Researcher: The target is the polymerase beta nucleotidyltransferase domain-containing protein from Bacteria candidate phyla.

Target sequence: MAKMPQRSNVRKISLFGSRLHGDFSDTSDIDLLLELAEPVGYFELVRMQDYFEESLGEKVDLVEPEALSKYFRSQVLAEAEPIYEG

Starting nanobody, numbered sequentially: QVQLVESGGGLVQAGDSLRLSCAASGRGFGLYNYGWFRQALGKEREFVAVIGGIFGDTYYTDSVKGRFTISRDNAKNTVYLQMNSLKPEDTAVYYCARGATYKIGPNKLAEDYGYWGQGTQVTVSS

Backbone model:
Amino acid sequence: MAKMPQRSNVRKISLFGSRLHGDFSDTSDIDLLLELAEPVGYFELVRMQDYFEESLGEKVDLVEPEALSKYFRSQVLAEAEPIYEG
Amino acid sequence: QVQLVESGGGLVQAGDSLRLSCAASGRGFGLYNYGWFRQALGKEREFVAVIGGIFGDTYYTDSVKGRFTISRDNAKNTVYLQMNSLKPEDTAVYYCARGATYKIGPNKLAEDYGYWGQGTQVTVSS
């Protein structure tokens, strides 16, 4: 049972649609919205993304709310489906 | 829409093993919680085991701990329940379920689940 990097730092993970993220097709990456208690650097976010891709067997786009386009952020947050809460 | 199809049930003797399978359809198989519940004749459906989708944490009801193992194969979109050291008390219809959303803590209540299979019968003779 492999440990996920930063697992204790994760407050919430939600699924959201790729078109709200930036014009990906319906069959593109799994888009996950990641809410953390403490911010992490880009390289650690990549490690977390690699963990999810390995565990899920699918390409994953792991996005923090702050990285969402401000024009779509409110809509994404409203429409996202929570799949984990810490 | 999500469909769940259980298989692997049957008639066995006490002490035997069985492996139940639950084939799931739909996108994002590994993202959701999957649970096994069981219902004996004349009894309420009860929680057996759950695997937490994204982190893969497992939880079991006390009466099956050490004997049953829940697992999954994301490549096959399938959840398993390995049942070892079966007892007559394990006789029930076993149902696979997928969580509607992931909630804080284990999804041990039937109301936490939005999709259900039709069930597979497991009968353990003494």
């Amino acid at each position: 049972m492999a440990k996920m990097p930063q697992r204790s730092n994760v407050r919430k993970i939600s699924l959201f649609g790729s078109r709200l993220h930036g014009d990906f097709s319906d069959t593109s990456d799994i888009d996950l919205l990641l809410e953390l208690a403490e911010p992490v650097g880009y390289f650690e976010l990549v490690r977390m993304q690699d963990y999810f891709e390995e565990s899920l067997g699918e390409k994953v786009d792991l996005v923090e709310p702050e990285a969402l386009s401000k024009y779509f952020r409110s809509q994404v947050l409203a429409e996202a489906e929570p799949i984990y809460e810490g | 829409q999500v469909q769940l199809v259980e298989s692997g049930g049957g008639l066995v003797q006490a002490g035997d093993s069985l492996r139940l399978s639950c084939a799931a359809s739909g996108r994002g198989f590994g993202l959701y919680n999957y649970g096994w519940f069981r219902q004996a004749l004349g009894k309420e459906r009860e929680f057996v085991a759950v695997i937490g989708g994204i982190f893969g944490d497992t939880y079991y009801t006390d009466s099956v701990k050490g004997r049953f193992t829940i697992s999954r194969d994301n490549a096959k979109n399938t959840v398993y329940l390995q049942m070892n050291s079966l007892k007559p008390e394990d006789t029930a219809v076993y149902y696979c379920a997928r969580g509607a959303t992931y909630k804080i803590g284990p999804n041990k209540l039937a109301e936490d689940y939005g999709y259900w299979g039709q069930g597979t019968q497991v009968t353990v003779s003494s």

Modeller: Every structure and binding effect here is computed, not measured.

Researcher: How do G to L at position 28 and L to I at 31, both in CDR1, look for binding?

Modeller: Promising: predicted binding improves, and this becomes the template. The starting nanobody has no reliable pose. Now its L28 rests against target R19 and I30, and its I31 against target L56 and I83. Added hydrophobic contact may anchor the loop, though neither mutation can be credited alone.

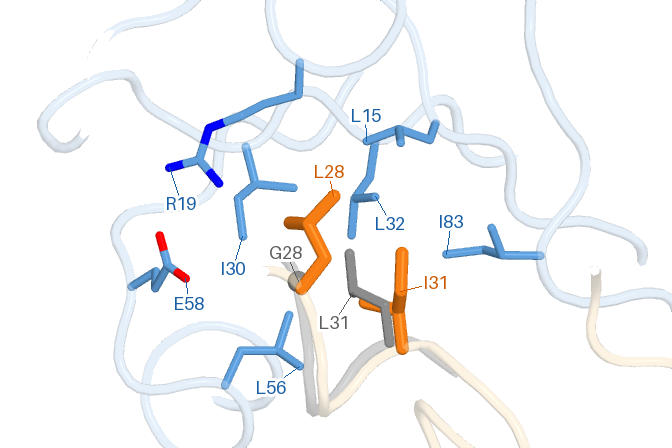
Binder G28L and L31I near target R19, I30, L56 and I83, with old side chains gray, new ones orange and target residues blue. Here and below, any dashes link polar atoms that lie close in one sampled model; the text counts only contacts that most of the models share.

Researcher: Is binding gained or reduced with I to S at 54 in CDR2 and T to P at 101 in CDR3?

Modeller: Greatly reduced in the prediction, with no dependable pose. The template's I54 meets target I13 and F52, and its T101 meets target E81. Small, polar serine probably covers that hydrophobic pair poorly, and proline could also bend CDR3.

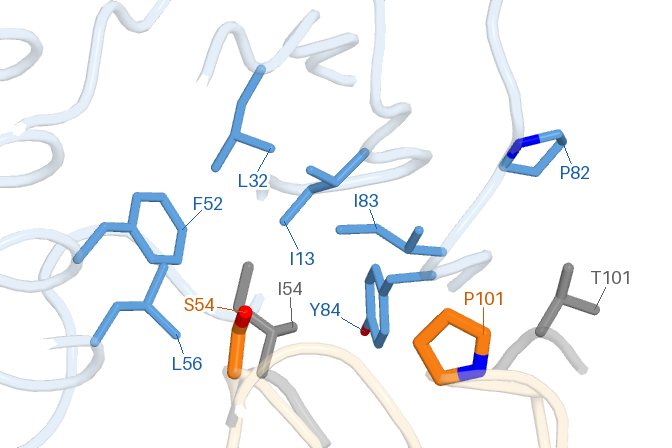
Binder I54S and T101P, overlaid on the template's pose, near target I13, F52 and I83.

Researcher: Verdict on L to I at 28, I to Y at 31, F to L at 55 and D to A at 57?

Modeller: Predicted to be severely detrimental, and the placement becomes uncertain. Both CDR1 contacts change shape. In CDR2, F55 gives up a ring that nestles among target M4, R7, I13, F52 and Y84, while alanine cannot replace D57's salt bridge to target R7. Any of these could matter.

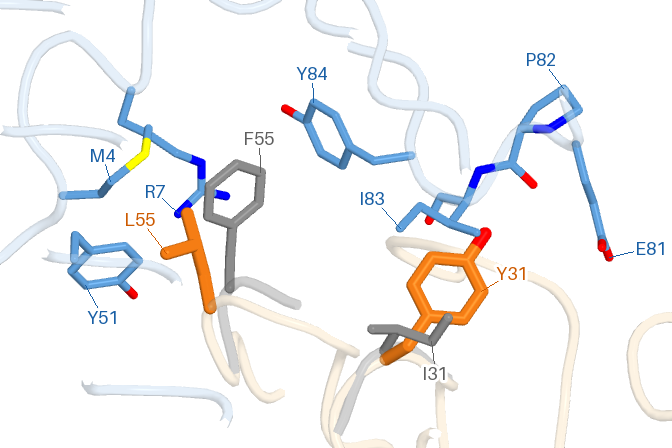
Binder F55L and I31Y, overlaid on the template's pose, near target M4, R7, I83 and Y84.

Researcher: Are G to D at 30, F to M at 55 and Y to V at 102 expected to enhance or reduce affinity?

Modeller: Expected to reduce it sharply, leaving no clear pose. Binder G30 only grazes target L56, as Y102 does target I83. I suspect flexible methionine replaces the F55 ring poorly, though a charge beside target L56 could hurt too.

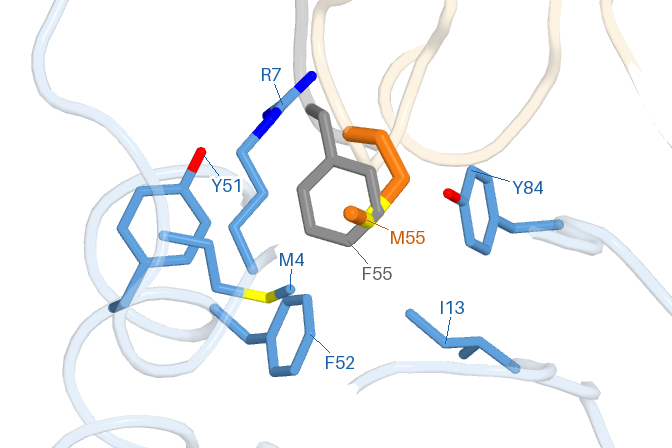
Binder F55M among target M4, R7, I13, F52 and Y84.

Researcher: How about I to V at 54, D to S at 57, T to I at 101 and I to D at 104?

Modeller: Poor; predicted binding deteriorates and the pose is unresolved. Valine shortens a hydrophobic contact, serine removes the charge facing target R7, and isoleucine puts a nonpolar group by target E81. Binder I104 lies along target Y84 and E85, where aspartate might be repelled.

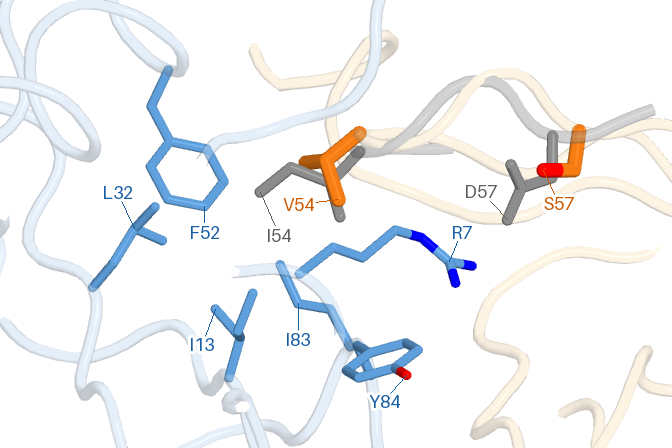
Binder I54V and D57S near target R7, I13 and F52.

Researcher: Is binding gained or reduced with L to G at 28, I to L at 31, Y to S at 102 and K to L at 108?

Modeller: Reduced, the model says, with no settled pose. Binder Y102 contributes little contact and K108 nothing steady, so restoring the starting CDR1 is the likelier cause.

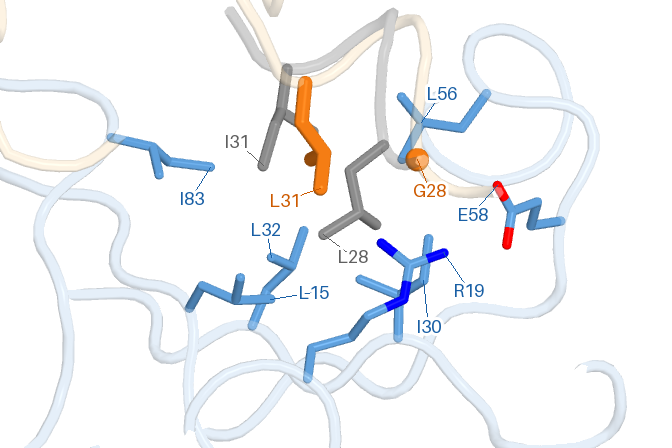
Binder L28G and I31L near target R19, I30, L56 and I83.

Researcher: Verdict on R to K at 27 and I to E at 31?

Modeller: Highly detrimental as predicted, and no pose is convincing. Binder R27 sits near the like-charged target R19, but touches target F24 and forms salt bridges with D26 and E58. Lysine keeps the charge with fewer hydrogen-bonding options. Glutamate at 31 probably clashes chemically with the target's hydrophobic L56 and I83.

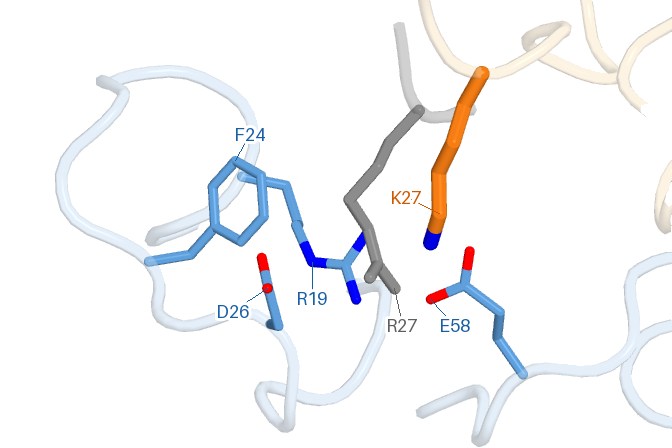
Binder R27K, overlaid on the template's pose, near target R19, F24, D26 and E58.

Researcher: What is expected of I to V at 54, F to K at 55, Y to F at 102 and I to K at 104?

Modeller: Much lower predicted affinity, without a trustworthy pose. The mutations at 54 and 102 are conservative, but lysine at 55 would bring a positive charge into a largely hydrophobic site beside target R7. Lysine at 104 also replaces a nonpolar contact with target Y84.

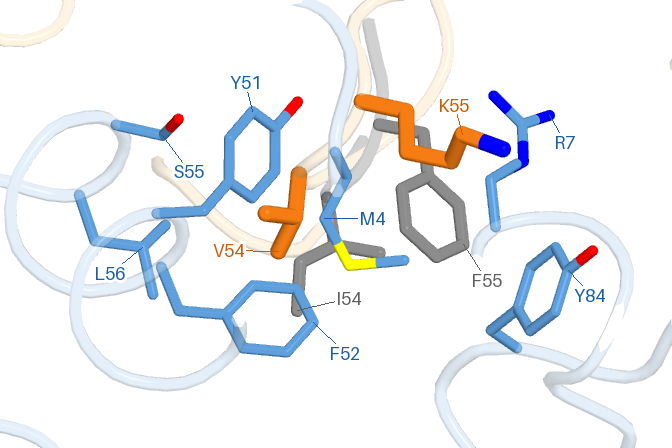
Binder F55K and I54V, overlaid on the template's pose, near target R7, F52 and Y84.

Researcher: How do G to A at 30 and Y to P at 102 look?

Modeller: Promising: modelled binding improves, so both enter the template. Binder P102 sits against target E81 and I83, where tyrosine merely brushed I83. A30 lightly touches target S55 as well as L56, although binder I31 loses L56. Both mutations restrict backbone motion, which may steady the loops.

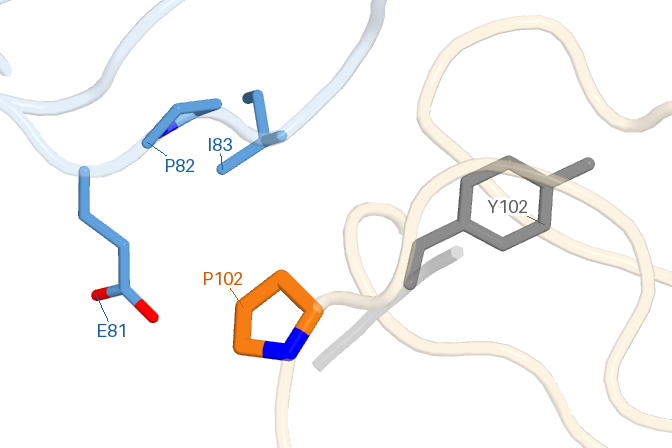
Binder Y102P, with the earlier binder overlaid on the new pose, beside target E81, P82 and I83.

Researcher: Is binding gained or reduced with L to G at 28 and I to V at 104?

Modeller: Heavily reduced in the prediction, and the pose is in doubt. Glycine removes the side chain touching target I30, and valine has less reach toward target Y84 and E85. Every design so far with glycine at 28 lacks a reliable pose, which suggests the leucine matters.

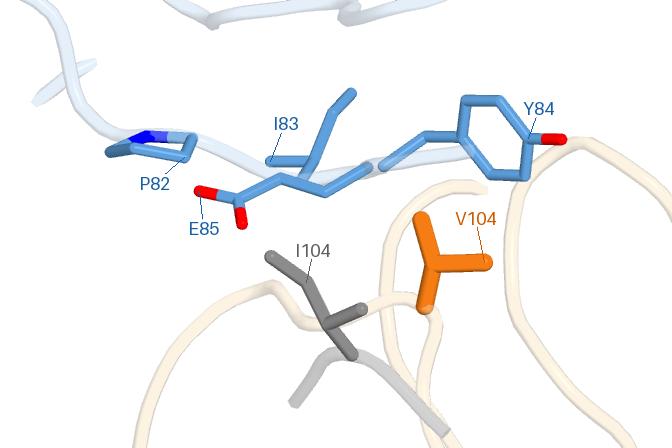
Binder I104V beside target I83, Y84 and E85.

Researcher: Verdict on N to S at 33, K to I at 103 and D to E at 112?

Modeller: About neutral for predicted binding, so the template stays. Unlike the lysine, binder I103 reaches target P82 and E85, but binder I104 lets go of target Y84 and E85. The gain and loss may cancel. Positions 33 and 112 make no lasting contact either way.

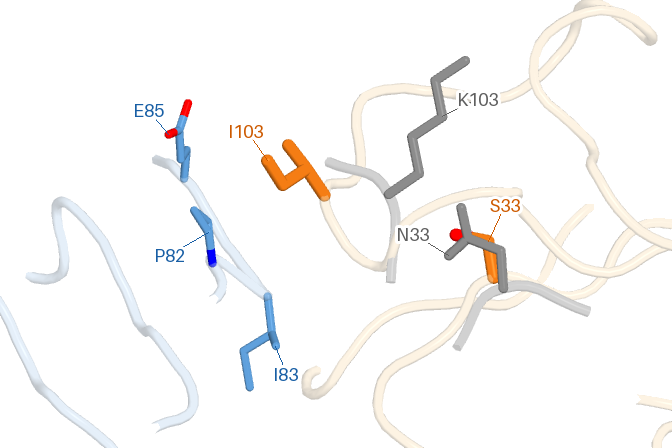
Binder K103I and N33S, with target P82, I83 and E85.

Researcher: Are G to H at 105 and A to E at 110 expected to enhance or reduce affinity?

Modeller: Expected to reduce it. Neither CDR3 position holds a steady target contact before or after, so the contacts don't explain this.

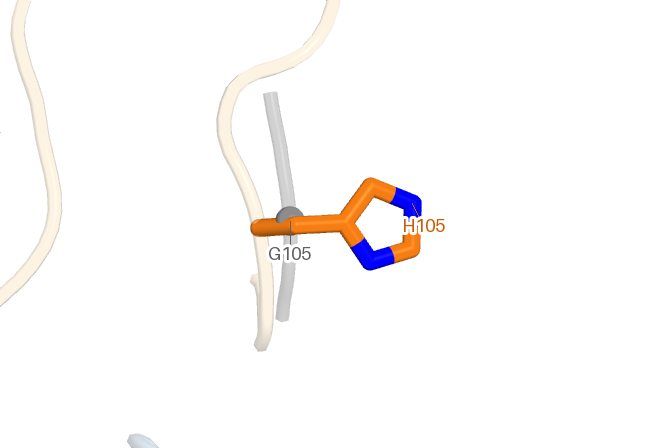
Binder G105H, with no target residue close enough to draw.

Researcher: How does a variant with R to Y at 27, K to I at 103, P to D at 106 and L to A at 109 look?

Modeller: Promising: predicted binding improves, and it becomes the template. Binder Y27 trades arginine's contacts, including the salt bridge to target E58, for a hydrogen bond and close contact with target R19. Binder L28 also reaches target L15. I103 now runs along the target strand from P82 to E85, taking over from I104. That fuller coverage may help, and D106 and A109, though not steadily touching the target, could reshape the loop.

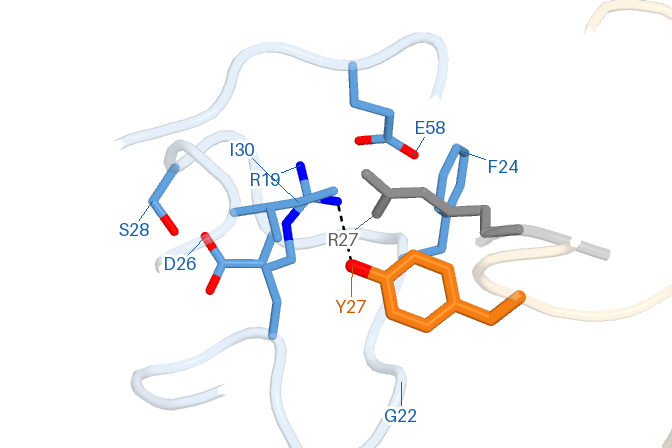
Binder R27Y near target R19, F24, D26 and E58.

Researcher: Is binding gained or reduced with Y to R at 27, G to R at 52 and G to H at 105?

Modeller: Gained, by prediction, and all three are carried forward. Binder R27 leaves target R19 and restores the salt bridge with target E58. Binder I54 gains a backbone hydrogen bond with target Y51, while L28 loses target L15. R52 and H105 make no steady contact, so any effect is presumably indirect. Since arginine returns in an improved variant, tyrosine is evidently not required at 27.

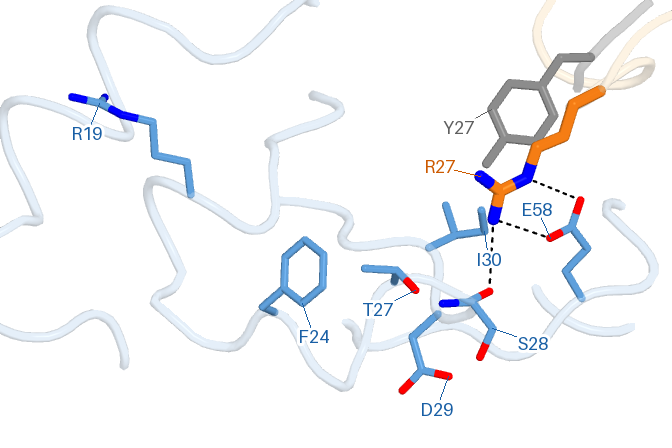
Binder Y27R near target R19, F24 and E58.

Researcher: Verdict on F to L at 55 and P to K at 102?

Modeller: Strongly detrimental in the model, with no credible pose. Binder F55, which now also touches target Y51, loses its flat ring, and leucine probably fills the site less well. Lysine could in principle pair with target E81, but sacrifices proline's rigidity and compact fit against target I83.

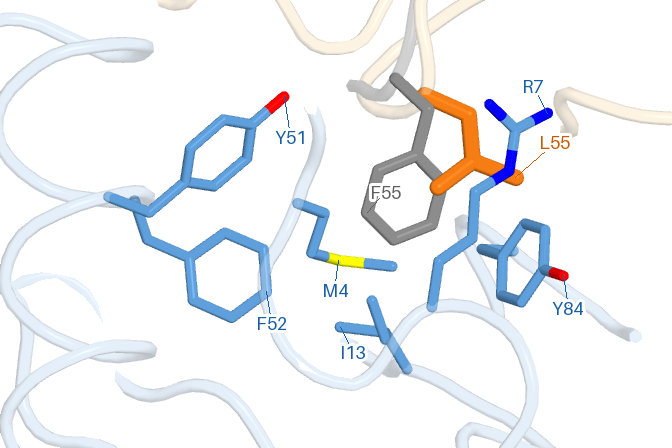
Binder F55L among target M4, R7, Y51, F52 and Y84.

Researcher: What is expected of F to I at 55, D to K at 57, P to H at 102 and I to V at 103?

Modeller: A steep fall in predicted affinity, and no firm pose. The ring at 55 goes, lysine at 57 would face the like-charged target R7, and both CDR3 contacts with the target's E81 to E85 strand are altered. The blame can't be divided.

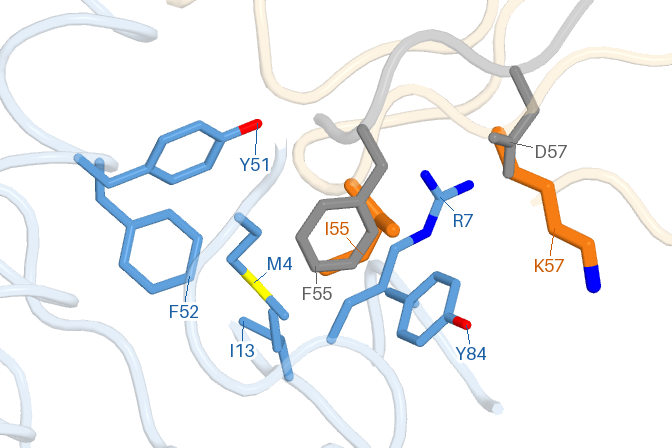
Binder F55I and D57K near target R7, I13, F52 and Y84.

Researcher: How do D to S at 57 and I to H at 103 look?

Modeller: Very poor; predicted binding drops steeply and the placement is unclear. Serine cannot keep the salt bridge to target R7, and polar histidine may fit badly where isoleucine follows target P82 to E85.

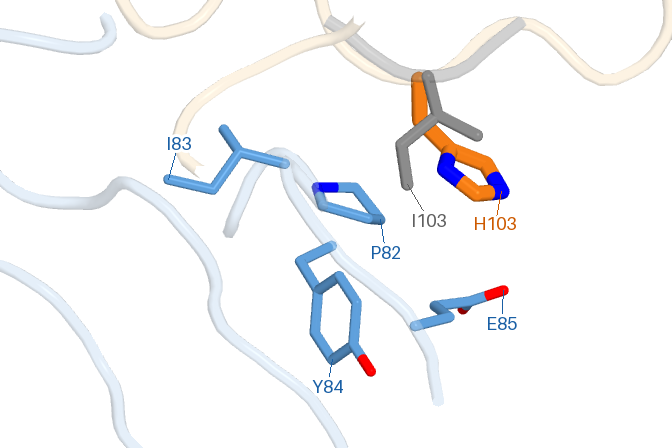
Binder I103H beside target P82, I83, Y84 and E85.

Researcher: Is binding gained or reduced with I to T at 103 and K to R at 108?

Modeller: Reduced in the prediction. Binder T103 keeps target P82, I83 and Y84 but loses E85, and a new contact between framework N74 and target S55 doesn't compensate. Position 108 has no steady contact either way, so the smaller, more polar threonine is the likelier cause.

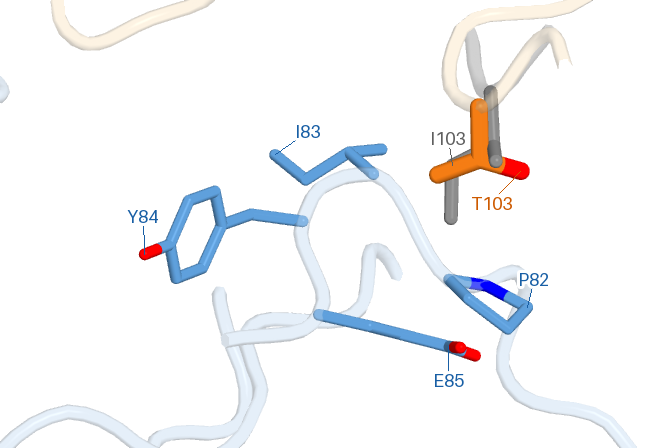
Binder I103T beside target P82, I83, Y84 and E85.

Researcher: Verdict on A to Y at 30, D to E at 57 and I to V at 103?

Modeller: Predicted to be very detrimental. Binder Y30 reaches target I30, L56 and E58, and E57 keeps the bridge to target R7, but V103 retains only target I83. Binder L28 loses target I30, and both I54 and F55 lose their links to target Y51, despite new contacts for R27 and I54. Bulky tyrosine may shift the binder while valine loosens its hold on the strand.

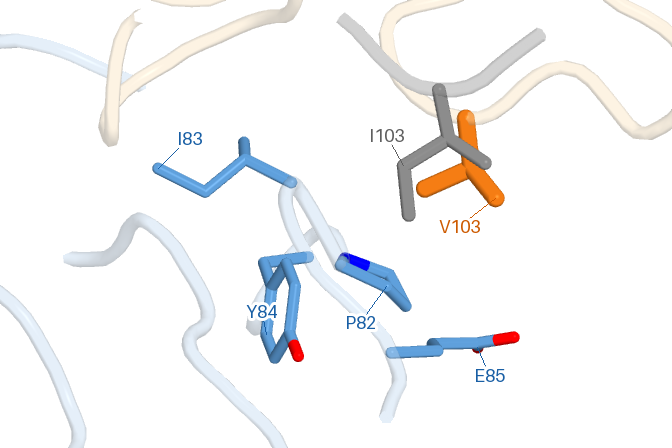
Binder I103V beside target P82, I83, Y84 and E85.

Researcher: Which design is best overall, and what does this target want?

Modeller: The template that introduced R52 and H105. It is predicted to bind far better than the start, with moderate confidence in its interface.

Its sequence: QVQLVESGGGLVQAGDSLRLSCAASGRLFAIYNYGWFRQALGKEREFVAVIRGIFGDTYYTDSVKGRFTISRDNAKNTVYLQMNSLKPEDTAVYYCARGATPIIHDNKAAEDYGYWGQGTQVTVSS

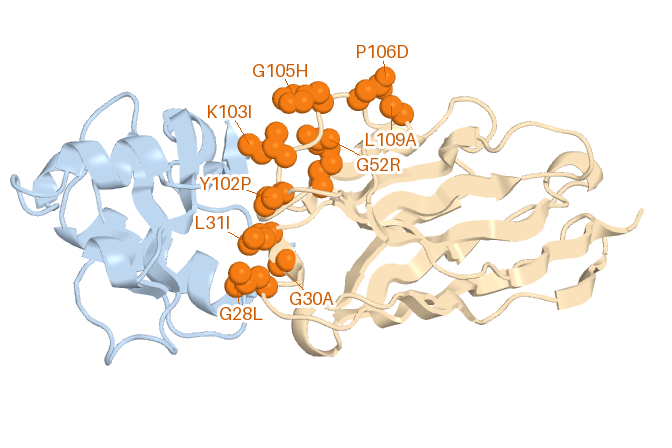
The whole final complex, with the target pale blue, the binder pale orange and side chains that differ from the start as orange spheres.

Modeller: The predictions favor a hydrophobic center with salt bridges around it. In CDR2, they favor aromatic F55 among target M4, R7, I13, Y51, F52 and Y84, aliphatic I54 against target F52 and L56, and acidic D57 facing target R7. In CDR1, they favor R27 pairing with target E58, hydrophobic L28 and I31 on target I30 and I83, and a small residue at 30. In CDR3, rigid P102 and hydrophobic I103 cover the target's E81 to E85 strand. Framework N74 adds a hydrogen bond to the backbone of target S55.

They disfavor variants that lose the ring at 55 or the acid at 57, return 28 to glycine, or put smaller or polar side chains at 54 or 103. Because every variant combines mutations, these preferences for individual positions remain inferences.